The target is 8-oxo-dGTP diphosphatase from Actinomycetes.

Target sequence: MPNQVVVAGAIIRSGTVLVAQRNRPPELAGRWELPGGKVADGETEQGALVRELAEELGVAVAVGDRLGQDVALGETTVLRAYRVTLLDGEPHPRDHQALRWVAAADLDGVDWVPADRGWVPDLVAAL

Starting minibinder sequence: LPKYLDRAAKEAVLARARERFPEVKVDRFLPGPEIRMERAPVLLDHPNGTVFGARPKDFSLPWTEEELLEFIERYAQ

The two are predicted to dock like this:
């Protein structure tokens, strides 16, 4: 079993998904991801995702079903995506360089963080 | 004239919500970052698997009673 789960949110609005441009580390800076973060001890995955999106984007959300398959990050960490709907607030990049709403046709051309690229077919199907 | 909740007042609101909406798991804690209890997100975990979550609209401030009640009333049903 992995020692760490990282959760990511596919925030979907009006046929688009929100992608967030990484600030750090240097090897990933400028690349785009689904926003999220690590699950802390004692949190559920959905609770962690609510917290991370509130911290990073300043939004209230509903976390729904899983999106796509788990992504292994080395031997001890797994990355999981969830479908997310905005309830209140316009996202602001508190920890990221920029935010972008991307339609299905444009998803393949996004300069993804490598871990997240495998979700493109799942995102297209969800939009 | 907003009425900001201290920790005990927030917990009282959440306890009442649990009585009103017994099928919804109302959670007041997120372990991890050093967020003061009165500002921490509130989660409404529904039996259908959807989790609604919010922080106060001004996340530098505690929840107001009105703001928290509005969130609960709107999304716990």
């Amino acid at each position: 079993m992995p020692n760490q789960v990282v959760v990511a949110g596919a925030i979907i609005r009006s046929g688009t998904v929100l992608v967030a441009q990484r600030n750090r580390p240097p090897e990933l800076a400028g690349r785009w991801e689904l926003p999220g973060g690590k699950v802390a001890d004692g949190e559920t995955e959905q609770g962690a995702l609510v917290r991370e999106l509130a911290e990073e984007l300043g939004v209230a959300v509903a976390v729904g079903d899983r999106l796509g398959q788990d992504v292994a990050l080395g031997e001890t960490t797994v990355l999981r995506a969830y479908r997310v709907t905005l309830l209140d607030g316009e996202p602001h990049p508190r920890d990221h360089q920029a935010l972008r709403w991307v339609a299905a046709a444009d998803l393949d051309g996004v300069d993804w963080v490598p871990a997240d690229r495998g979700w493109v077919p799942d995102l297209v199907a969800a939009l | 004239l907003p009425k900001y909740l201290d920790r005990a007042a927030k917990e009282a609101v959440l306890a009442r919500a649990r009585e009103r909406f017994p099928e919804v798991k109302v959670d007041r804690f997120l372990p991890g970052p050093e967020i003061r209890m009165e500002r921490a997100p509130v989660l409404l975990d529904h039996p259908n698997g959807t989790v609604f979550g919010a922080r106060p609209k001004d996340f530098s401030l505690p929840w107001t009673e009105e703001e928290l009640l509005e969130f609960i009333e709107r999304y716990a049903q």

Every structure and outcome here is computed, and none comes from a measurement.

## Variant 1

The starting design is the first incumbent. It has no reliable placement on the target, so its Asp45, Phe52 and Ser60 have no assignable contacts. How does predicted affinity respond to D45P, F52Y and S60K?

Prediction: It falls, and the binder remains unplaced. Proline may disrupt the binder's second strand, though the three effects cannot be separated.

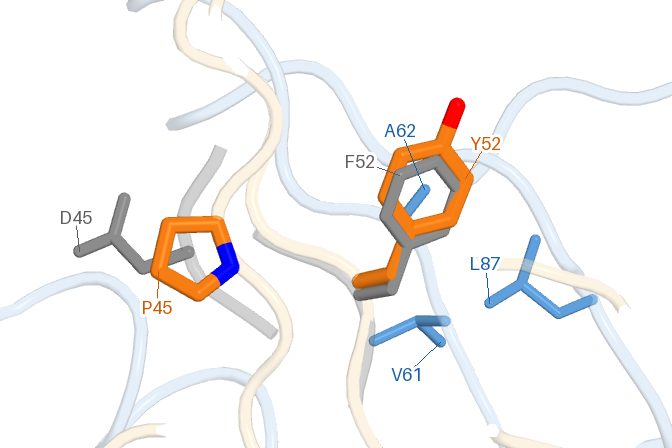
F52Y and D45P with target Val61, Ala62 and Leu87, showing old side chains in gray, new ones in orange and target residues in blue. Each close-up shows one of several predicted models, with close polar atoms joined by dashes; a bond that most other predictions lack is treated as absent in the text.

## Variant 2

Binder Ala54, in the third strand, has no known partner. Should A54K go into affinity maturation?

Prediction: No; it is expected to undermine binding. There is still no dependable complex to explain why.

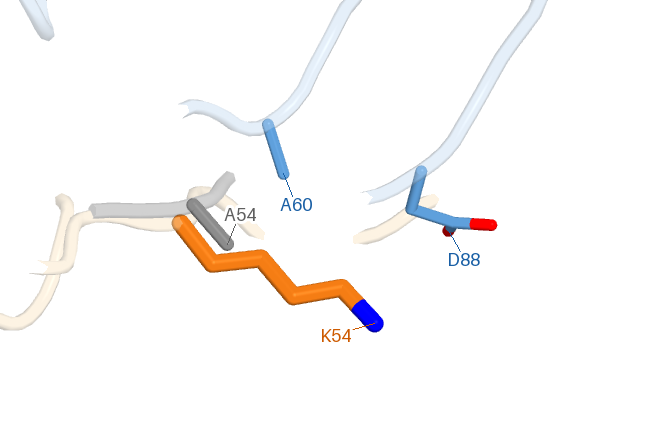
A54K with target Ala60 and Asp88.

## Variant 3

The binder's loop residues Pro31 and Ile35, like its Ala54, lack defined contacts. Do P31K, I35K and A54Q leave binding unchanged?

Prediction: No, modelled binding goes down. The placement stays uncertain, and so does the cause.

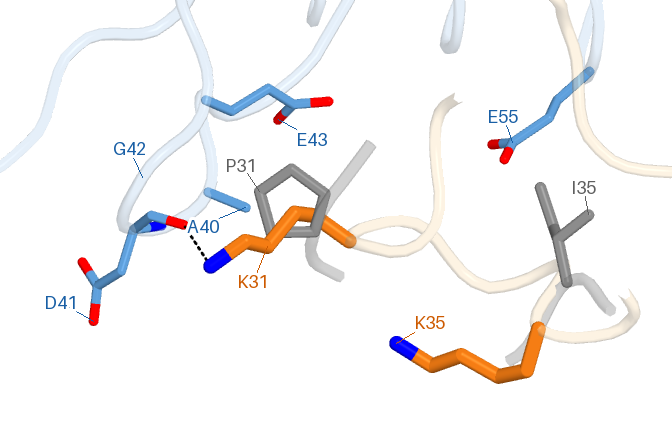
P31K and I35K with target Asp41, Glu43 and Glu55.

## Variant 4

Binder Phe52 lies in the third strand, and Arg55 and Phe59 in the following loop, all without established partners. What do F52L, R55M and F59Y do to affinity?

Prediction: Computed affinity falls, with no trustworthy contacts to interpret. The starting design remains the incumbent.

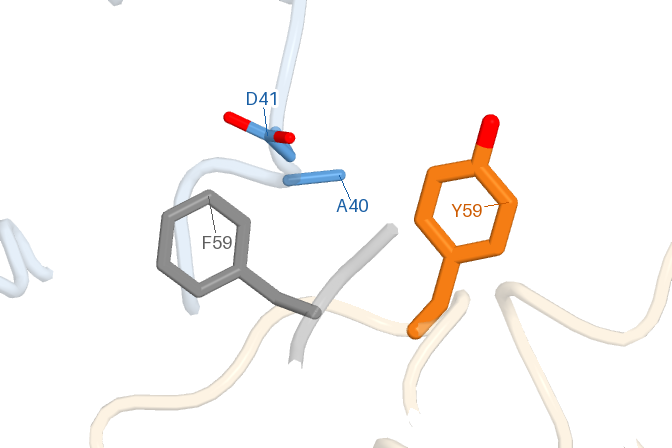
F59Y with target Ala40 and Asp41, the old binder superimposed on the new pose.

## Variant 5

Binder Val26, in the first strand, and loop residues Phe29 and Pro41 also have no defined contacts. Should V26I, F29A and P41V be carried forward?

Prediction: Yes; they boost predicted binding, and this becomes the incumbent.

The binder now has a defined placement. Its Ala29 rests against Arg51 in a target helix, Val41 grazes target Val50, Arg51 and Ala54, and Ile26 makes no lasting contact. Losing a bulky ring and a rigid proline may let the loops fit the helix, but no single replacement can take the credit.

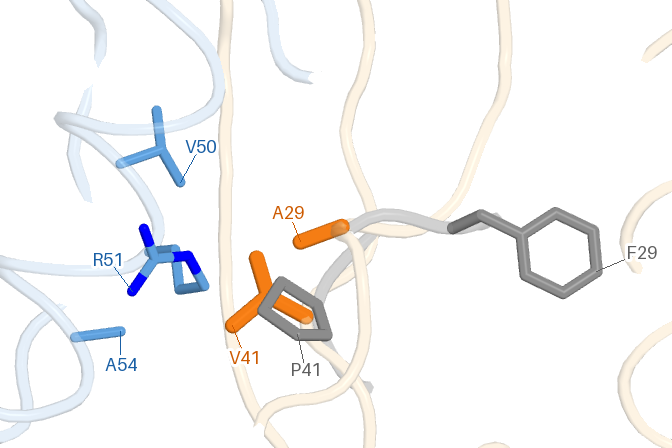
F29A and P41V with target Val50, Arg51 and Ala54.

## Variant 6

Binder Ile35 brushes target Glu55 from a loop. Does I35K leave binding as it is?

Prediction: No, computed binding drops sharply, and the placement becomes unreliable. Lysine near glutamate looks attractive, but proximity does not guarantee a salt bridge. The faint original contact does not explain so large a loss.

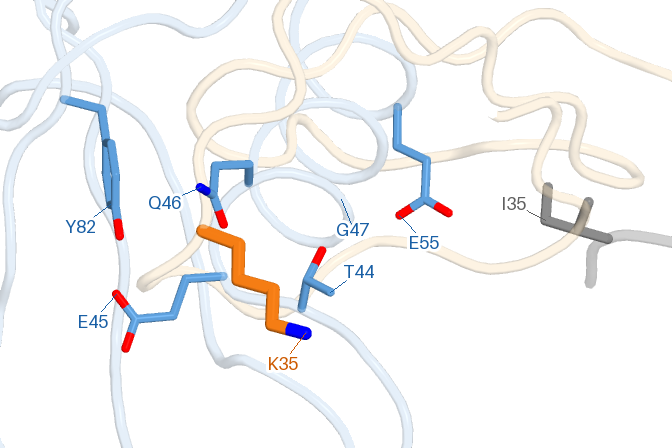
I35K overlaid on the incumbent's pose, with target Glu45, Gln46 and Glu55.

## Variant 7

Binder Leu30 leans on target Glu43, Val41 skims the target helix, and Gly53 shares a backbone hydrogen bond with target Val61. How do L30H, V41Y and G53W affect affinity?

Prediction: Modelled affinity falls steeply, and no clear binding mode survives. Three aromatic side chains may crowd the interface, including where the binder's third strand pairs with a target strand.

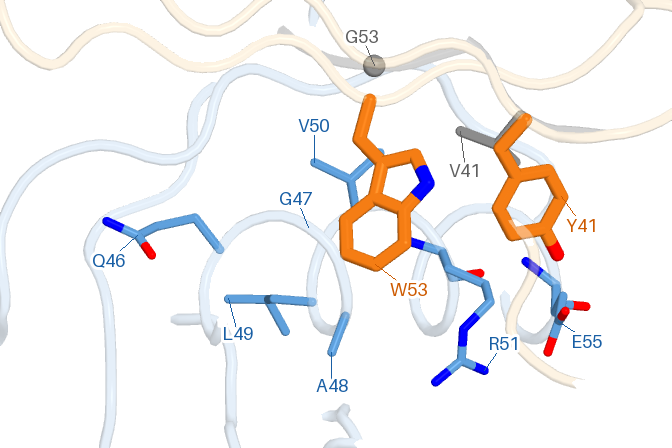
G53W and V41Y overlaid on the incumbent's pose, with target Gln46, Val50, Arg51 and Glu55.

## Variant 8

Binder Val51 sits against target Gln46 and forms a backbone hydrogen bond with target Val63. Is V51I worth keeping?

Prediction: No; it badly undermines predicted binding and leaves the placement uncertain. Isoleucine adds just one carbon, which suggests there is little spare room beside the paired strands.

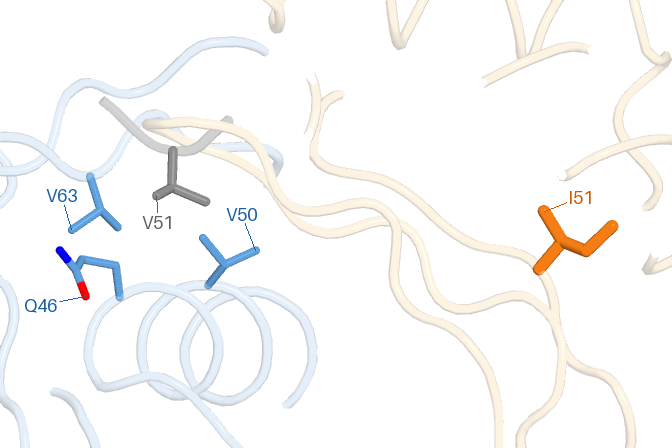
V51I overlaid on the incumbent's pose, with target Gln46, Val50 and Val63.

## Variant 9

Binder Leu61 is a loop residue with no persistent target contact. Does L61A leave binding unchanged?

Prediction: No, modelled binding goes up greatly, and L61A joins the incumbent.

Ala61 has no stable partner either, but its neighbors gain some. Binder Lys57 forms a salt bridge with target Asp88, and binder Phe59 settles against target Gly58 and Arg94, while binder Arg55 lets go of Gly58. The smaller side chain may allow the loop to rearrange.

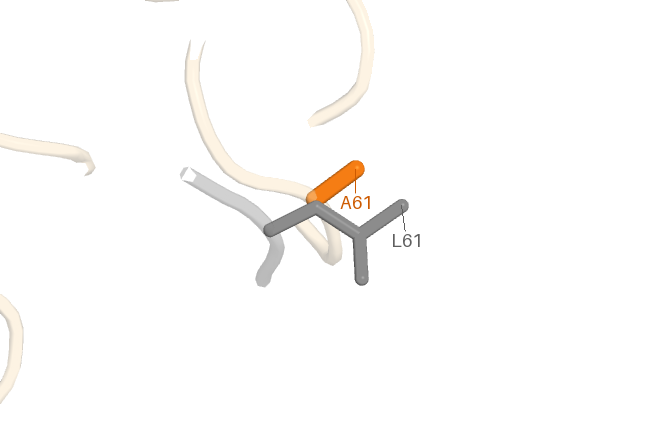
L61A, with no target residue near enough to draw.

## Variant 10

Binder Phe52 lies against target Ala62 and Leu87, while Tyr4, in the binder's opening loop, and Ala8, in its first helix, have no regular target partners. What happens to affinity with Y4R, A8E and F52K?

Prediction: Computed affinity plunges, and the binder loses its defined placement. Giving up aromatic packing could contribute, but this variant cannot isolate that.

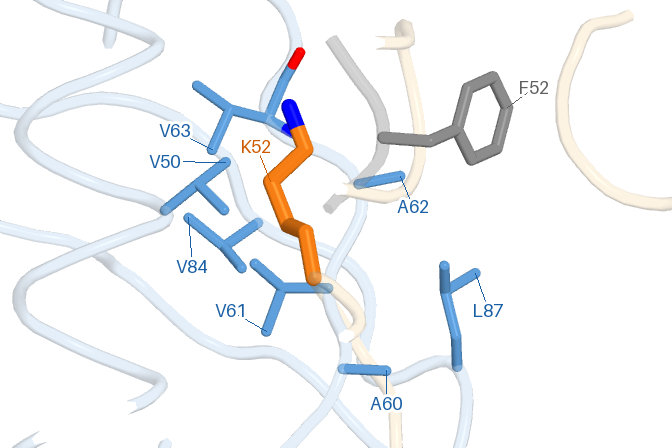
F52K overlaid on the incumbent's pose, with target Ala62, Val63, Val84 and Leu87.

## Variant 11

The incumbent's Phe52 still covers target Ala62 and Leu87. Should F52K go forward alone?

Prediction: No; expected binding is much weaker, with no reliable complex. In this incumbent, a flexible, charged side chain seems a poor substitute for the ring on that nonpolar patch.

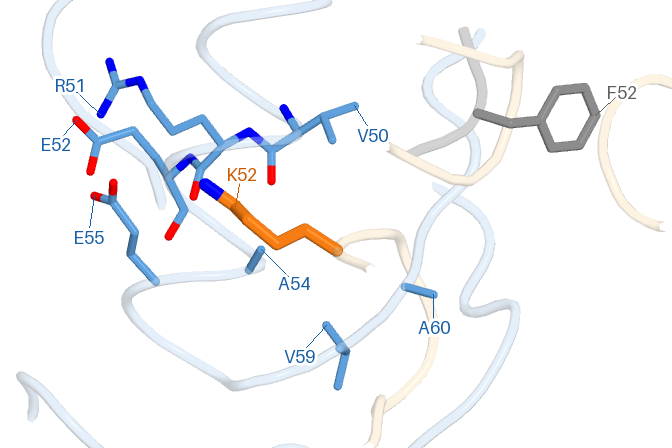
F52K overlaid on the incumbent's pose, with target Val50, Ala54, Val59 and Ala60.

## Variant 12

Binder Ala8 and Lys10, in the first helix, make no sustained target contact, unlike Phe52 on its nonpolar patch. Is binding unchanged by A8E, K10F and F52K?

Prediction: No, predicted binding goes far down, and the placement is again unresolved. These two helix replacements apparently do not compensate for F52K.

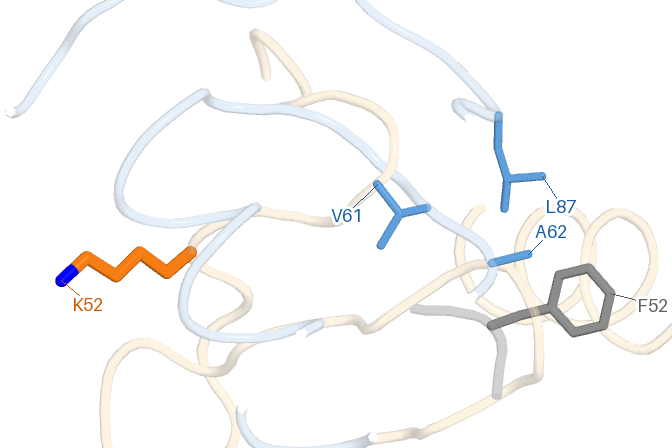
F52K overlaid on the incumbent's pose, with target Val61, Ala62 and Leu87.

## Variant 13

Binder Asp45, in the second strand, has no consistent target partner. How does D45E change affinity?

Prediction: Modelled affinity holds about steady, and the incumbent stays. Glu45 keeps the charge and likewise finds no partner, which probably explains the indifference.

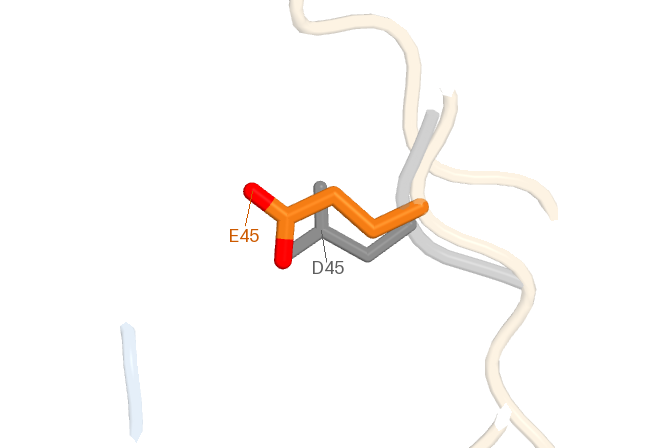
D45E, with no target residue within drawing range.

## Variant 14

In the incumbent, neither Lys10 nor Ile35 keeps in touch with the target, while Phe52 meets target Ala62 and Leu87. Should K10F, I35G and F52K go into affinity maturation?

Prediction: Yes; together they greatly boost computed binding, making a new incumbent.

Binder Lys52 keeps both contacts, presumably through the hydrocarbon part of its side chain, while Phe10 and Gly35 have no steady partners. Elsewhere, binder Val41 now presses against target Arg51, binder Phe59 reaches target Glu55, and binder Tyr75 hydrogen-bonds to the backbone of target Leu87.

The effect of F52K thus depends on its company. Glycine, absent from position 35 in the earlier F52K variants, may loosen that loop and let the binder reseat, but I35G is never tested alone.

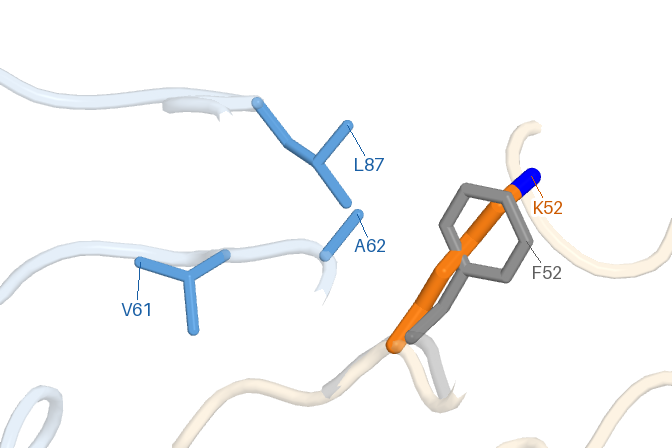
F52K with target Val61, Ala62 and Leu87.

## Variant 15

Binder Thr50 lightly contacts target Ala62 and Val63, and binder Phe59 nestles among target Glu55, Gly58 and Arg94. Leu69, in the binder's second helix, has no stable target contact. Do T50F, F59R and L69E leave binding unchanged?

Prediction: No, expected binding drops a long way. Binder Phe50 only grazes target Val63 and Gly64, and Glu69 gains no partner. Arg59 hydrogen-bonds to the backbone of target Glu55 but lies against target Arg94, where like charges probably repel.

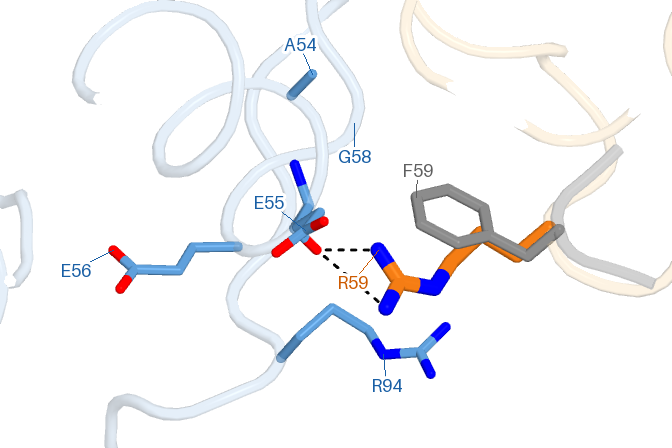
F59R with target Glu55, Gly58 and Arg94.

## Variant 16

Binder Leu30 rests on target Gly42 and Glu43, and binder Phe59 on target Glu55, Gly58 and Arg94. Ile72, in the binder's second helix, has no lasting target contact. Where do L30I, F59P and I72L take affinity?

Prediction: Computed affinity falls heavily. Ile30 merely brushes target Arg51, Pro59 skims target Arg94, and Leu72 adds no contact. Lost packing in both binder loops is the likely cause.

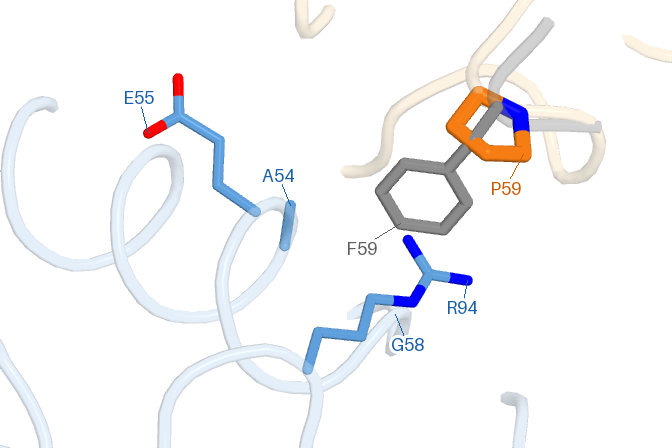
F59P with target Ala54, Glu55, Gly58 and Arg94.

## Variant 17

The ring of binder Phe59 contacts target Glu55, Gly58 and Arg94. Should F59R be adopted by itself?

Prediction: No; it undermines modelled binding. Arg59 again bonds to the Glu55 backbone, which apparently cannot offset losing the ring and bringing positive charge beside Arg94. The larger loss in variant 15 suggests that T50F, L69E or both add a further cost.

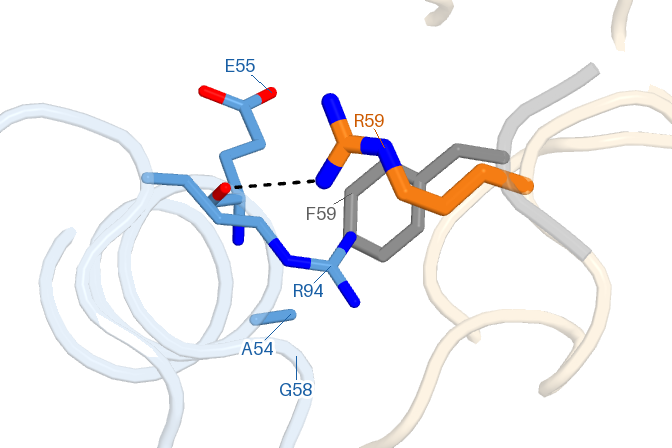
F59R with target Ala54, Glu55, Gly58 and Arg94.

## Variant 18

Binder Gly49 lightly touches target Gln46 and Val63, while binder Val51 packs against the first and pairs backbones with the second. Binder Tyr75 leans on target Leu87 and hydrogen-bonds to its backbone. Is binding the same after G49S, V51Q and Y75F?

Prediction: No, predicted binding goes down sharply, with no dependable placement. Y75F removes a hydrogen-bonding hydroxyl, and the larger Ser49 and Gln51 may crowd the paired strands. Their separate shares are unknown.

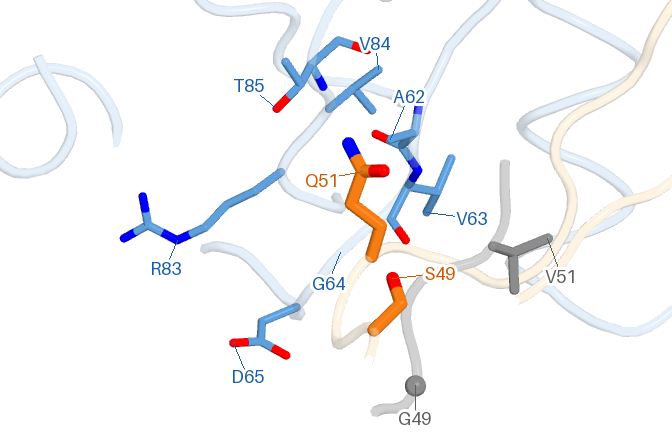
V51Q and G49S overlaid on the incumbent's pose, with target Ala62, Val63, Gly64 and Asp65.

## Variant 19

Binder Lys57 forms a salt bridge from its loop to target Asp88. How does affinity respond to K57Y?

Prediction: Modelled affinity falls steeply, and the complex is no longer well defined. Neutral tyrosine cannot reproduce the charge pair, which seems to help anchor the loop.

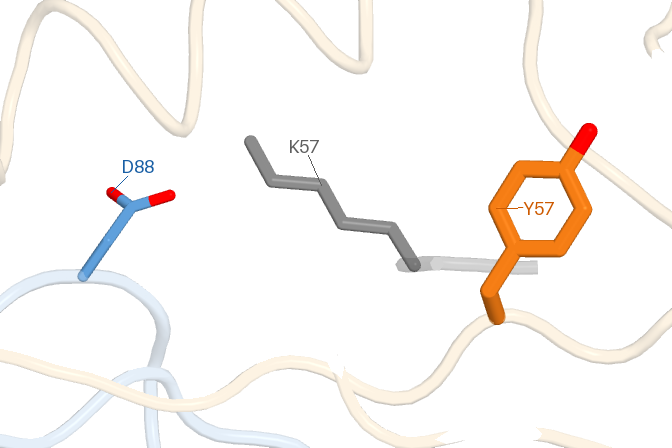
K57Y overlaid on the incumbent's pose, with target Asp88.

## What this target wants

The best design by prediction is variant 14, which carries K10F, V26I, F29A, I35G, P41V, F52K and L61A. It has a confidently modelled interface and is expected to bind far better than the start.

Final sequence: LPKYLDRAAFEAVLARARERFPEVKIDRALPGPEGRMERAVVLLDHPNGTVKGARPKDFSAPWTEEELLEFIERYAQ

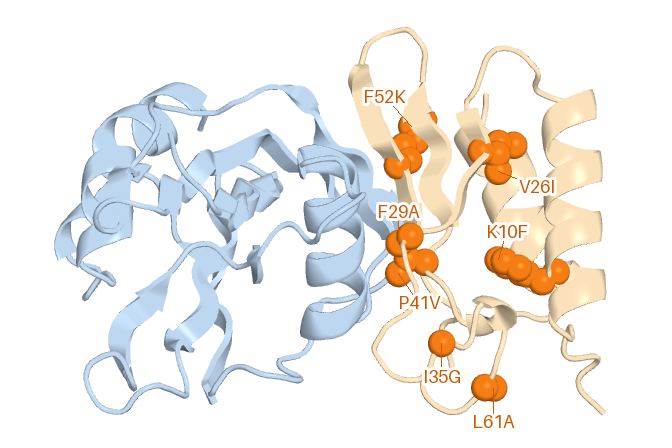
The whole final complex, with the target pale blue, the binder pale orange and side chains that differ from the start as orange spheres.

The predictions favor a binder strand that pairs with the target's, binder Val51 and Gly53 bonding to the backbones of target Val63 and Val61. Both positions seem best kept at their present size. Alongside, binder Ala54 meets target Ala60, and position 52 covers target Ala62 and Leu87. Phenylalanine can supply that nonpolar surface, while lysine is favored only in the variant with K10F and I35G.

Against the target helix, the preferred design uses modest nonpolar side chains: binder Ala29 and Val41 on target Arg51, and binder Leu43 on target Gly47 and Val50. Binder Leu30 covers the target loop at Gly42 and Glu43, and binder Arg55 rests on target Ala54.

The predictions also favor a positive charge at binder position 57 for target Asp88, an aromatic ring at 59 for target Glu55, Gly58 and Arg94, and tyrosine at 75 for target Leu87. A small residue at 61, and perhaps at 35, appears to help indirectly. They argue against adding bulk along the paired strands, putting lysine at 35, removing the salt bridge, or placing a positive charge beside target Arg94.